# Nanobody design against a DUF3805 protein

The target is a DUF3805 domain-containing protein from Gammaproteobacteria, possibly one domain of a longer chain.

Target sequence: MTTANHPLWTAHCPQDWVMETDEDSVLLYDPDNGVGTLEISCFCKEDGSTTAEELLDLAADTIASGARRMDVNLGGMDGLLFFYTEEGMAWKEWYLAAGSCIFFITYDCPEELEGAEDDELVEIIGSLKIK

Starting nanobody: QVQLQESGGGLVQAGGSLRLSCAASGRISSRYIVGWFRQAPGKEREFVAAILGFGQATNYADSVKGRFTISRDNAKNTVYLQMNSLKPEDTAVYYCAAKRRPRRSYRYAYWGQGTQVTVSS

The predicted pose of the binder on its target:
């Protein structure tokens, strides 16, 4: 495991995964042997804790689409996980509350390879810490 | 369709302040994320700051954190970038951009024309 280091947060990720900045987010993936891409972004308030209403508002389009959802706790962060397939790709979306911050996380891979990186995803996301 | 227009750029001395505005001509609901990007001559465009439409949560590039503040007035359909303690390195064309978070796209799709900020030493 190595450390993915962002100005707002850190995570542990597998040795062979690379970190790449894309606009306001970070991409994590294994360029040689990986099957999908994990994208992490983080937004923080100046004061006050993230509320469930804020997570639901941010996820409103995904909720309206009827995607399968579940409540989760990863790395001590409560939130929502959505699953869907679209145009041959399997997608996951996480909306996690971290104190005054929200993590927006997506992952996609070819549908026939769904689940192949699930252990890595849980480990990476569960290791997220706000600095 | 959303159209964005920046204003407020100009020439300022190092250590000074400017406030940029991004006005939308189409409806920017609370479900849009609005950001500021900048591009200096000969460099790639870089992220500066972004703000969510609900709850006012923000994300800042490390190089501007503590000096720049992004804010949003949904009633006026406008996003602001307050730039304090300006440095010559902040000289760039500043672009306002927006994205509505679709499930499989997390990229800014709507872009303004840009406004020049020049910080003299």

The target site combines strands bearing F43 and F104, an acidic stretch at D22–D24, and a helical face carrying D57, L58 and D61. Both chains are numbered sequentially, without an antibody numbering scheme. Every edited residue belongs to the binder, and the baseline is the best design so far. All structures and outcomes here are computed, and none is measured.

## 1. Y106→N

In CDR3, Y106 rests against target E39. With asparagine there, predicted affinity increases sharply, and this mutant becomes the baseline. N106 hydrogen-bonds to target E39 and S41 and packs against F104. A compact amide probably suits this polar strand surface better than a bulky ring.

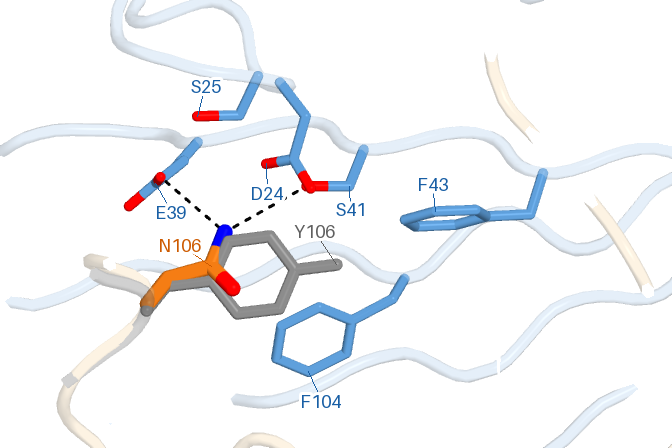
Y106→N beside target E39, S41 and F104, with the old side chain gray, the new one orange and target residues blue. In every panel, a dashed line is a polar contact in that particular model; only those that persist from model to model count as bonds in the text.

## 2. K99→N, R104→I

Both lie in CDR3: K99 forms a salt bridge with target D24, while R104 pairs with target E86 and E87 and contacts Y84 and W91. The mutant is far inferior by the score and is dropped. No reliable pose emerges. Removing two positive charges from an acidic interface may be responsible, but their effects cannot be separated.

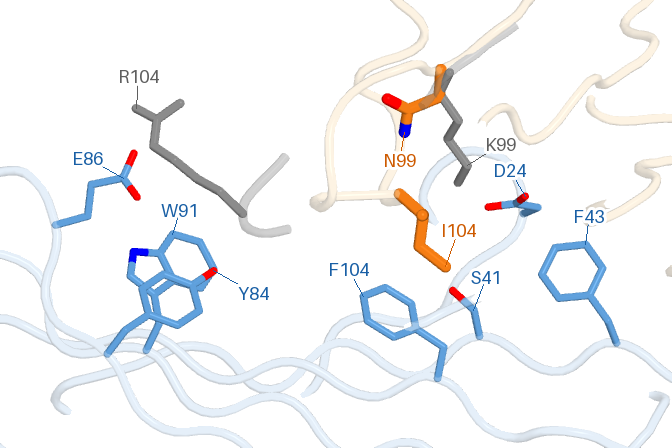
K99→N and R104→I, overlaid on the baseline pose, near target D24, E86 and W91.

## 3. A57→G, R101→L

A57 in CDR2 packs against target F43, C44 and K45. R101 in CDR3 lies on target L58 and pairs with D57 and D61. Predicted affinity is higher, so both edits enter the baseline. G57 only grazes alanine's former partners, L101 packs on target L58 and F104, and binder R31 forms a salt bridge with target D61. Leucine plausibly suits this hydrophobic patch, though glycine may share the credit.

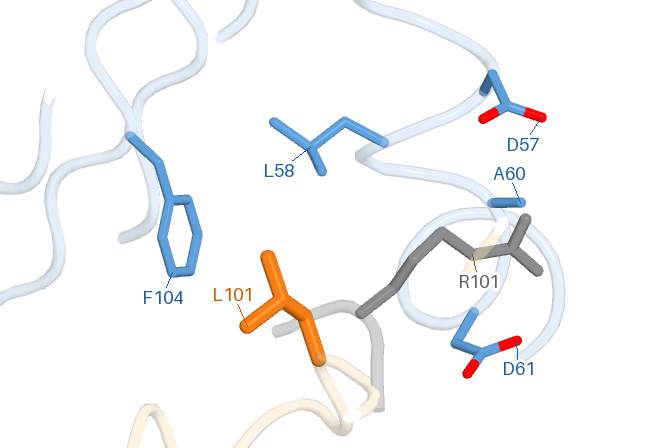
R101→L among target D57, L58, D61 and F104.

## 4. N59→W, L101→K

N59 in CDR2 touches target L8 and F43 and hydrogen-bonds to the D24 backbone; L101 covers target L58 and F104. Predicted affinity decreases steeply, and neither edit is kept. The binder's placement is uncertain. Tryptophan may crowd a small polar site, while lysine brings charge to a nonpolar one.

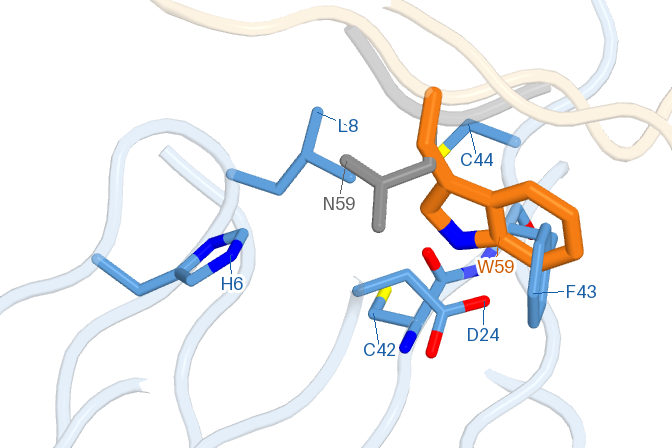
N59→W, overlaid on the baseline pose, near target L8, D24 and F43.

## 5. R103→P, N106→S

R103 in CDR3 contacts target T62 and Y84, hydrogen-bonds to S65 and pairs with E86. N106 bonds to target E39 and S41. The mutant is inferior by the score, so the baseline stands. P103 retains only target Y84, adding a backbone hydrogen bond, and S106 reaches only E39. Either set of lost contacts could explain the decline.

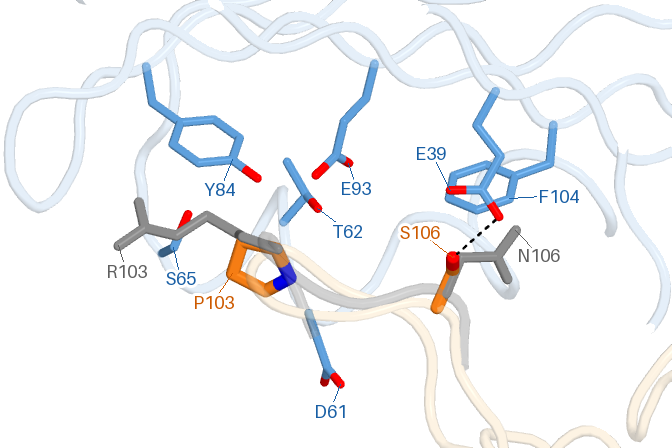
R103→P and N106→S with target E39, S65 and Y84.

## 6. L52→I, R100→I

L52 in CDR2 packs on target F43, and R100 in CDR3 pairs with target D61. Predicted affinity is much lower, and the pair is discarded. I52 touches target F43 and L58, but I100 finds no stable partner. The pose shifts and binder R31 also loses target D61, suggesting that charge pairing there helps orient the binder.

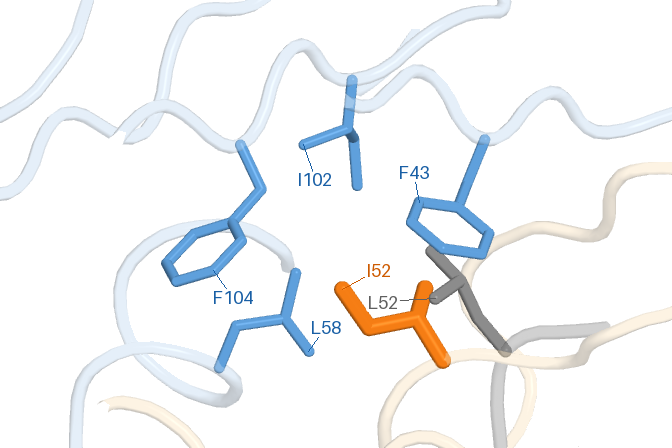
L52→I near target F43, L58 and F104.

## 7. G55→F

G55 in CDR2 lies lightly against target K45 and E54. This edit decreases predicted affinity greatly and is not retained. The ring contacts target F43, K45, T50, E54, C101 and I102, but neighboring binder F54 loses target E53, E54 and D57. The added bulk, or the loss of glycine's flexibility, probably disturbs the loop's fit.

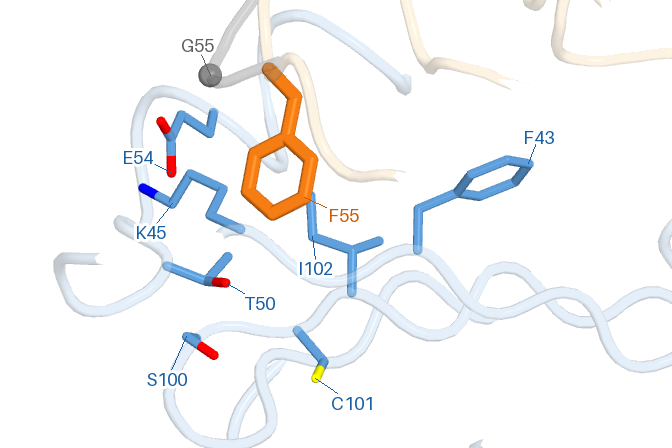
G55→F among target F43, K45, T50, E54 and I102.

## 8. N59→K

N59 sits against target L8 and F43, bonded to the D24 backbone. Lysine is far inferior by the score, so asparagine stays. The mutant has no dependable pose. As with tryptophan, a larger side chain probably cannot reproduce the short amide's fit, even with an acidic residue nearby.

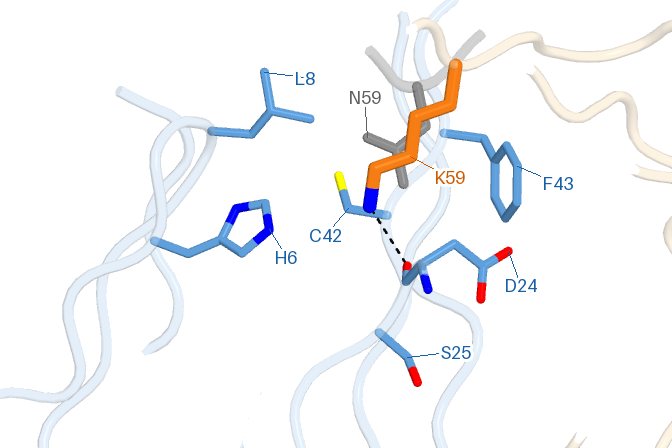
N59→K near target L8, D24 and F43.

## 9. R100→K, R103→P

R100 pairs with target D61, while R103 spans target T62, S65, Y84 and E86. Predicted affinity decreases, leaving the baseline unchanged. K100 preserves the salt bridge and P103 packs on target D61 and Y84, but binder R104 loses target E87 and W91. Proline may seat the neighboring arginine poorly, although lysine could also contribute.

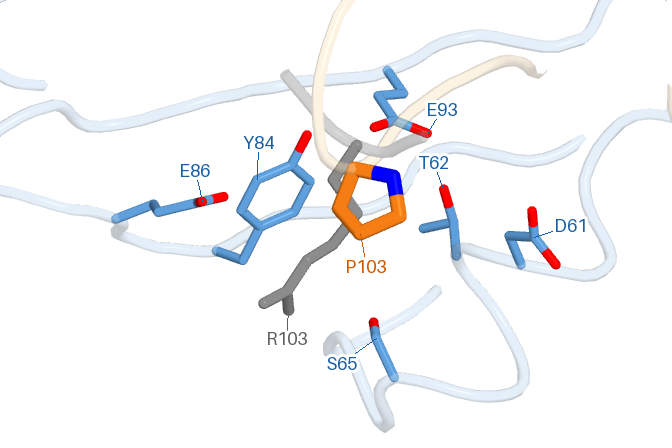
R103→P near target D61, S65, Y84 and E86.

## 10. S30→L, R100→L, L101→M, R104→F

S30 in CDR1 grazes target D57. R100 pairs with target D61, L101 covers L58 and F104, and R104 meets E86, E87 and W91. The mutant is much inferior by the score and is set aside. M101 keeps leucine's partners, but L30 has no steady contact, L100 only brushes target D61, and F104 of the binder rests on target E86. Nonpolar groups facing these acids are a plausible cost.

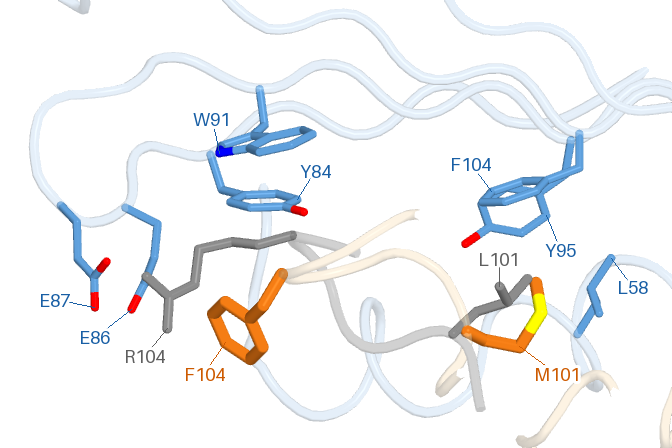
R104→F and L101→M with target L58, E86, W91 and F104.

## 11. S30→T, A50→V, F54→L, R103→Q

S30 grazes target D57, and A50 in CDR2 grazes target D24 and F43. F54 lies along target E53, E54 and D57, while R103 reaches T62, S65, Y84 and E86. Predicted affinity is far lower, and all four edits are dropped. Without a trustworthy pose, contacts cannot explain the result.

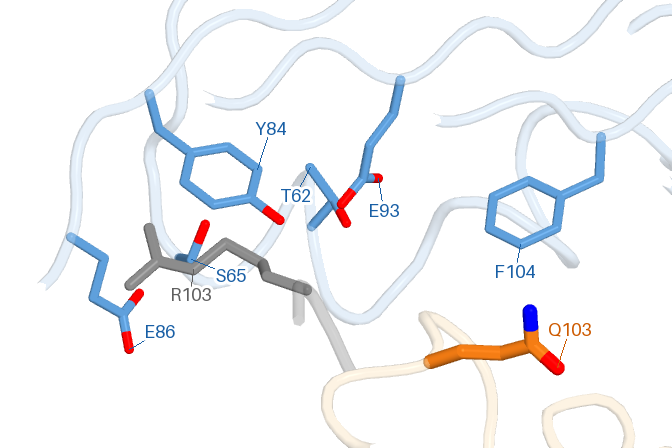
R103→Q, overlaid on the baseline pose, near target S65, Y84 and E86.

## 12. L101→F, N106→P

L101 packs on target L58 and F104, and N106 bonds to target E39 and S41. Predicted affinity decreases, so the baseline holds. F101 keeps both hydrophobic partners, whereas P106 touches only target F104. Proline cannot supply the amide's hydrogen bonds, making it the likelier cause.

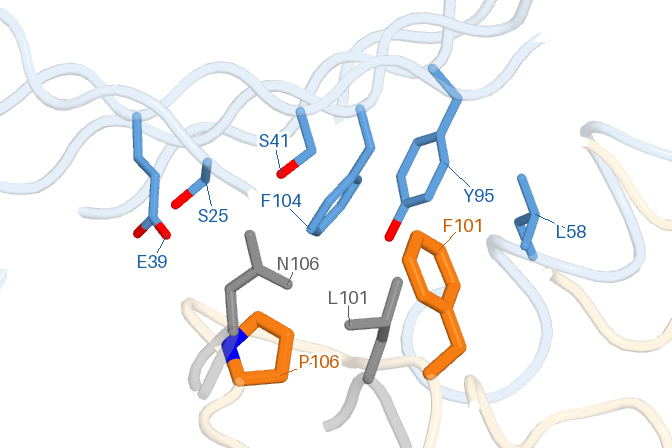
L101→F and N106→P with target E39, S41, L58 and F104.

## 13. L101→I, Y108→N

L101 covers target L58 and F104. Y108 in CDR3 packs on target E23 and D24, bonding to E23 through the backbone and also to D24. The mutant is far inferior by the score and goes no further. Its pose is unresolved; losing tyrosine's reach or branching the side chain at 101 could each be responsible.

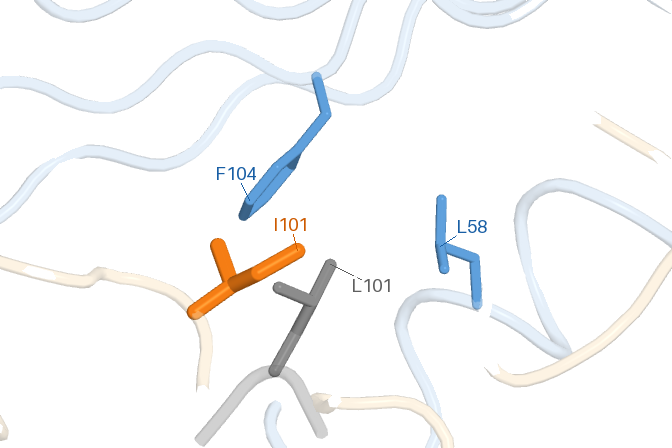
L101→I beside target L58 and F104.

## 14. F54→M, R100→S

F54 lies along target E53, E54 and D57, and R100 pairs with target D61. Predicted affinity is lower, and both original residues stay. M54 merely brushes target D57, and S100 has no lasting contact. Giving up both holds on this helical face probably accounts for the loss.

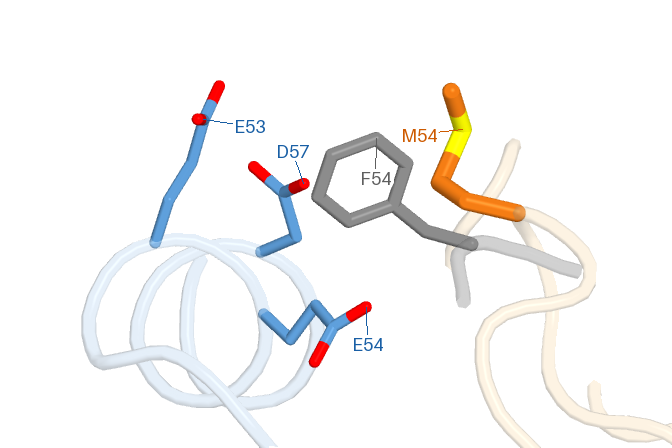
F54→M beside target E53, E54 and D57.

## 15. S30→R, R103→V, R104→K, R107→Y

S30 grazes target D57. R103 and R104 cover the target from T62 and S65 across to E86, E87 and W91, and R107 in CDR3 pairs with target D22. Predicted affinity decreases heavily, and nothing is carried forward. R30 pairs with target D57 and K104 with E86, but V103 makes only faint contact and Y107 nothing steady. Binder N106 and Y108 each lose a hydrogen bond, suggesting that CDR3 loosens more widely.

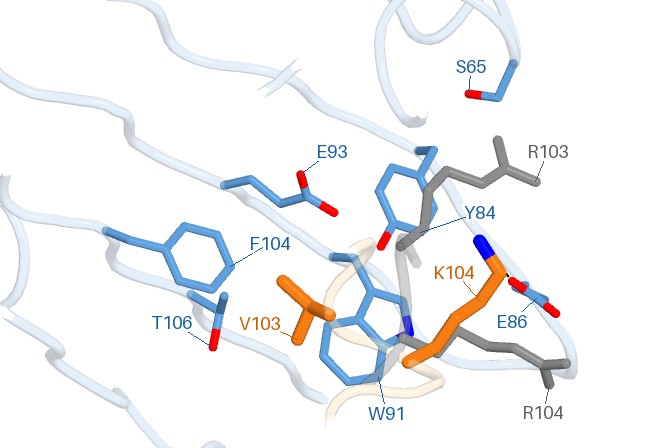
R103→V and R104→K near target Y84, E86 and W91.

## 16. S30→A, F54→I, G55→Y, R100→K

S30 grazes target D57, F54 packs on E53, E54 and D57, G55 skims K45 and E54, and R100 pairs with D61. The mutant is inferior by the score and is not adopted. Y55 packs on target F43, K45, E54 and I102 and bonds to T50. However, I54 loses steady contact, and A30 and K100 touch the target only lightly. Again, a ring at 55 apparently fails to offset losses elsewhere.

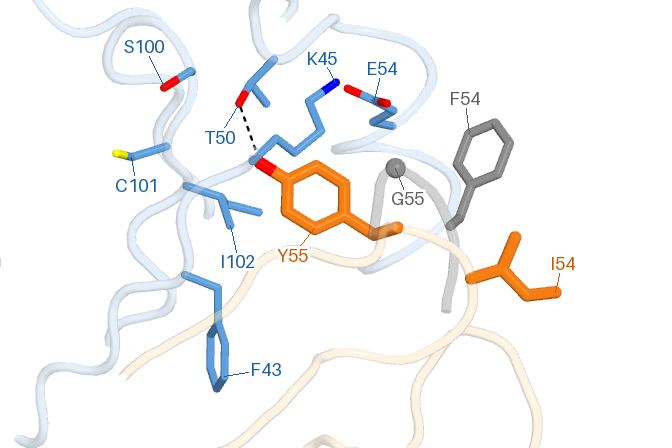
G55→Y and F54→I near target F43, K45, T50 and E54.

## 17. L52→M, G57→P, L101→I, Y108→F

L52 packs on target F43, and G57 skims F43, C44 and K45. L101 covers target L58 and F104, while Y108 holds E23 and D24. Predicted affinity is much lower, so the baseline remains. No convincing pose is found. Proline may constrain CDR2 and phenylalanine lacks tyrosine's hydroxyl, but no single cause is established.

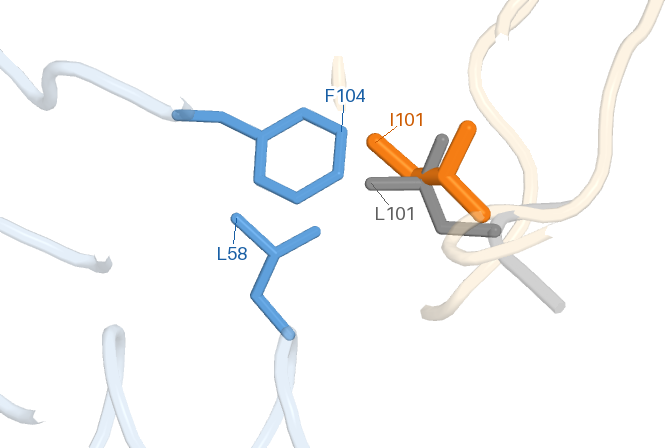
L101→I next to target L58 and F104.

## 18. I28→L, Q56→G, R103→P, R104→G

I28 in CDR1 and Q56 in CDR2 have no steady target contact. R103 touches target T62, S65 and Y84, R104 touches W91 and E87, and both pair with E86. The mutant is superior by the score, and all four edits join the baseline. L28 stays off the target, and G56 brushes target C44 and K45. P103 packs on target D61, T62 and Y84, while G104 makes a backbone hydrogen bond to Y84. The earlier P103 mutants kept R104, so glycine may let the proline turn settle, though no edit is isolated.

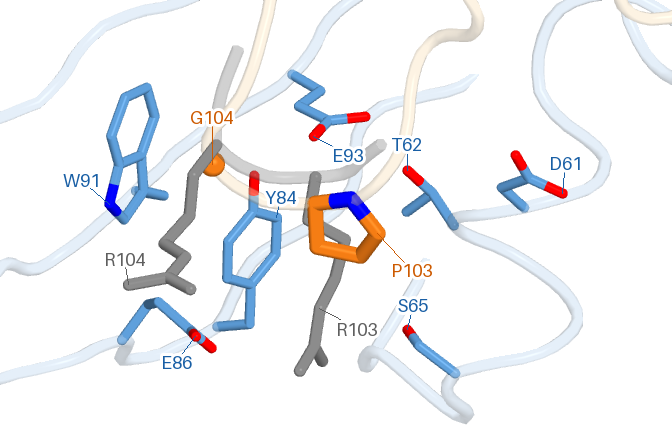
R103→P and R104→G near target D61, T62, Y84 and E86.

## The resulting design

The best design carries I28→L, Q56→G, A57→G, R101→L, R103→P, R104→G and Y106→N. Its predicted affinity is far higher than the starting nanobody's, and its interface is modelled with confidence.

Final sequence: QVQLQESGGGLVQAGGSLRLSCAASGRLSSRYIVGWFRQAPGKEREFVAAILGFGGGTNYADSVKGRFTISRDNAKNTVYLQMNSLKPEDTAVYYCAAKRLPPGSNRYAYWGQGTQVTVSS

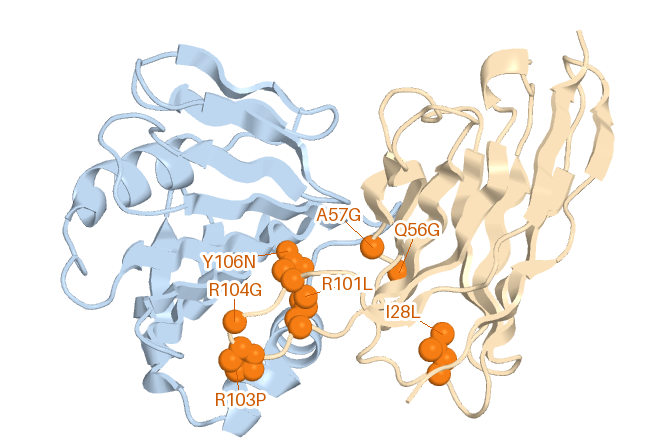
The final complex, with the target pale blue, the binder pale orange and side chains changed from the start as orange spheres.

## What this target wants

The predictions favor hydrophobic contact at the center, with binder I33 and L52 on target F43, and L101 on target L58 and F104. Binder F54 supplies a ring along the target helix, and T58 hydrogen-bonds to the target C44 backbone.

Around that center, they favor positive charge facing particular acids: binder R31 and R100 at target D61, K99 at D24, and R107 at D22 and E39. Binder Y108 adds packing and hydrogen bonds at target E23 and D24. Most support for these positions comes from contacts and combined edits. Charge is not needed everywhere, since binder P103 and G104 serve near target Y84 without salt bridges.

Single edits give the clearest guidance. The predictions favor a short amide at binder 59 by the target D24 backbone, another at 106 facing target E39, and glycine at 55. They argue against lysine at 59, tyrosine at 106 and a ring at 55, where new contacts come at the expense of position 54.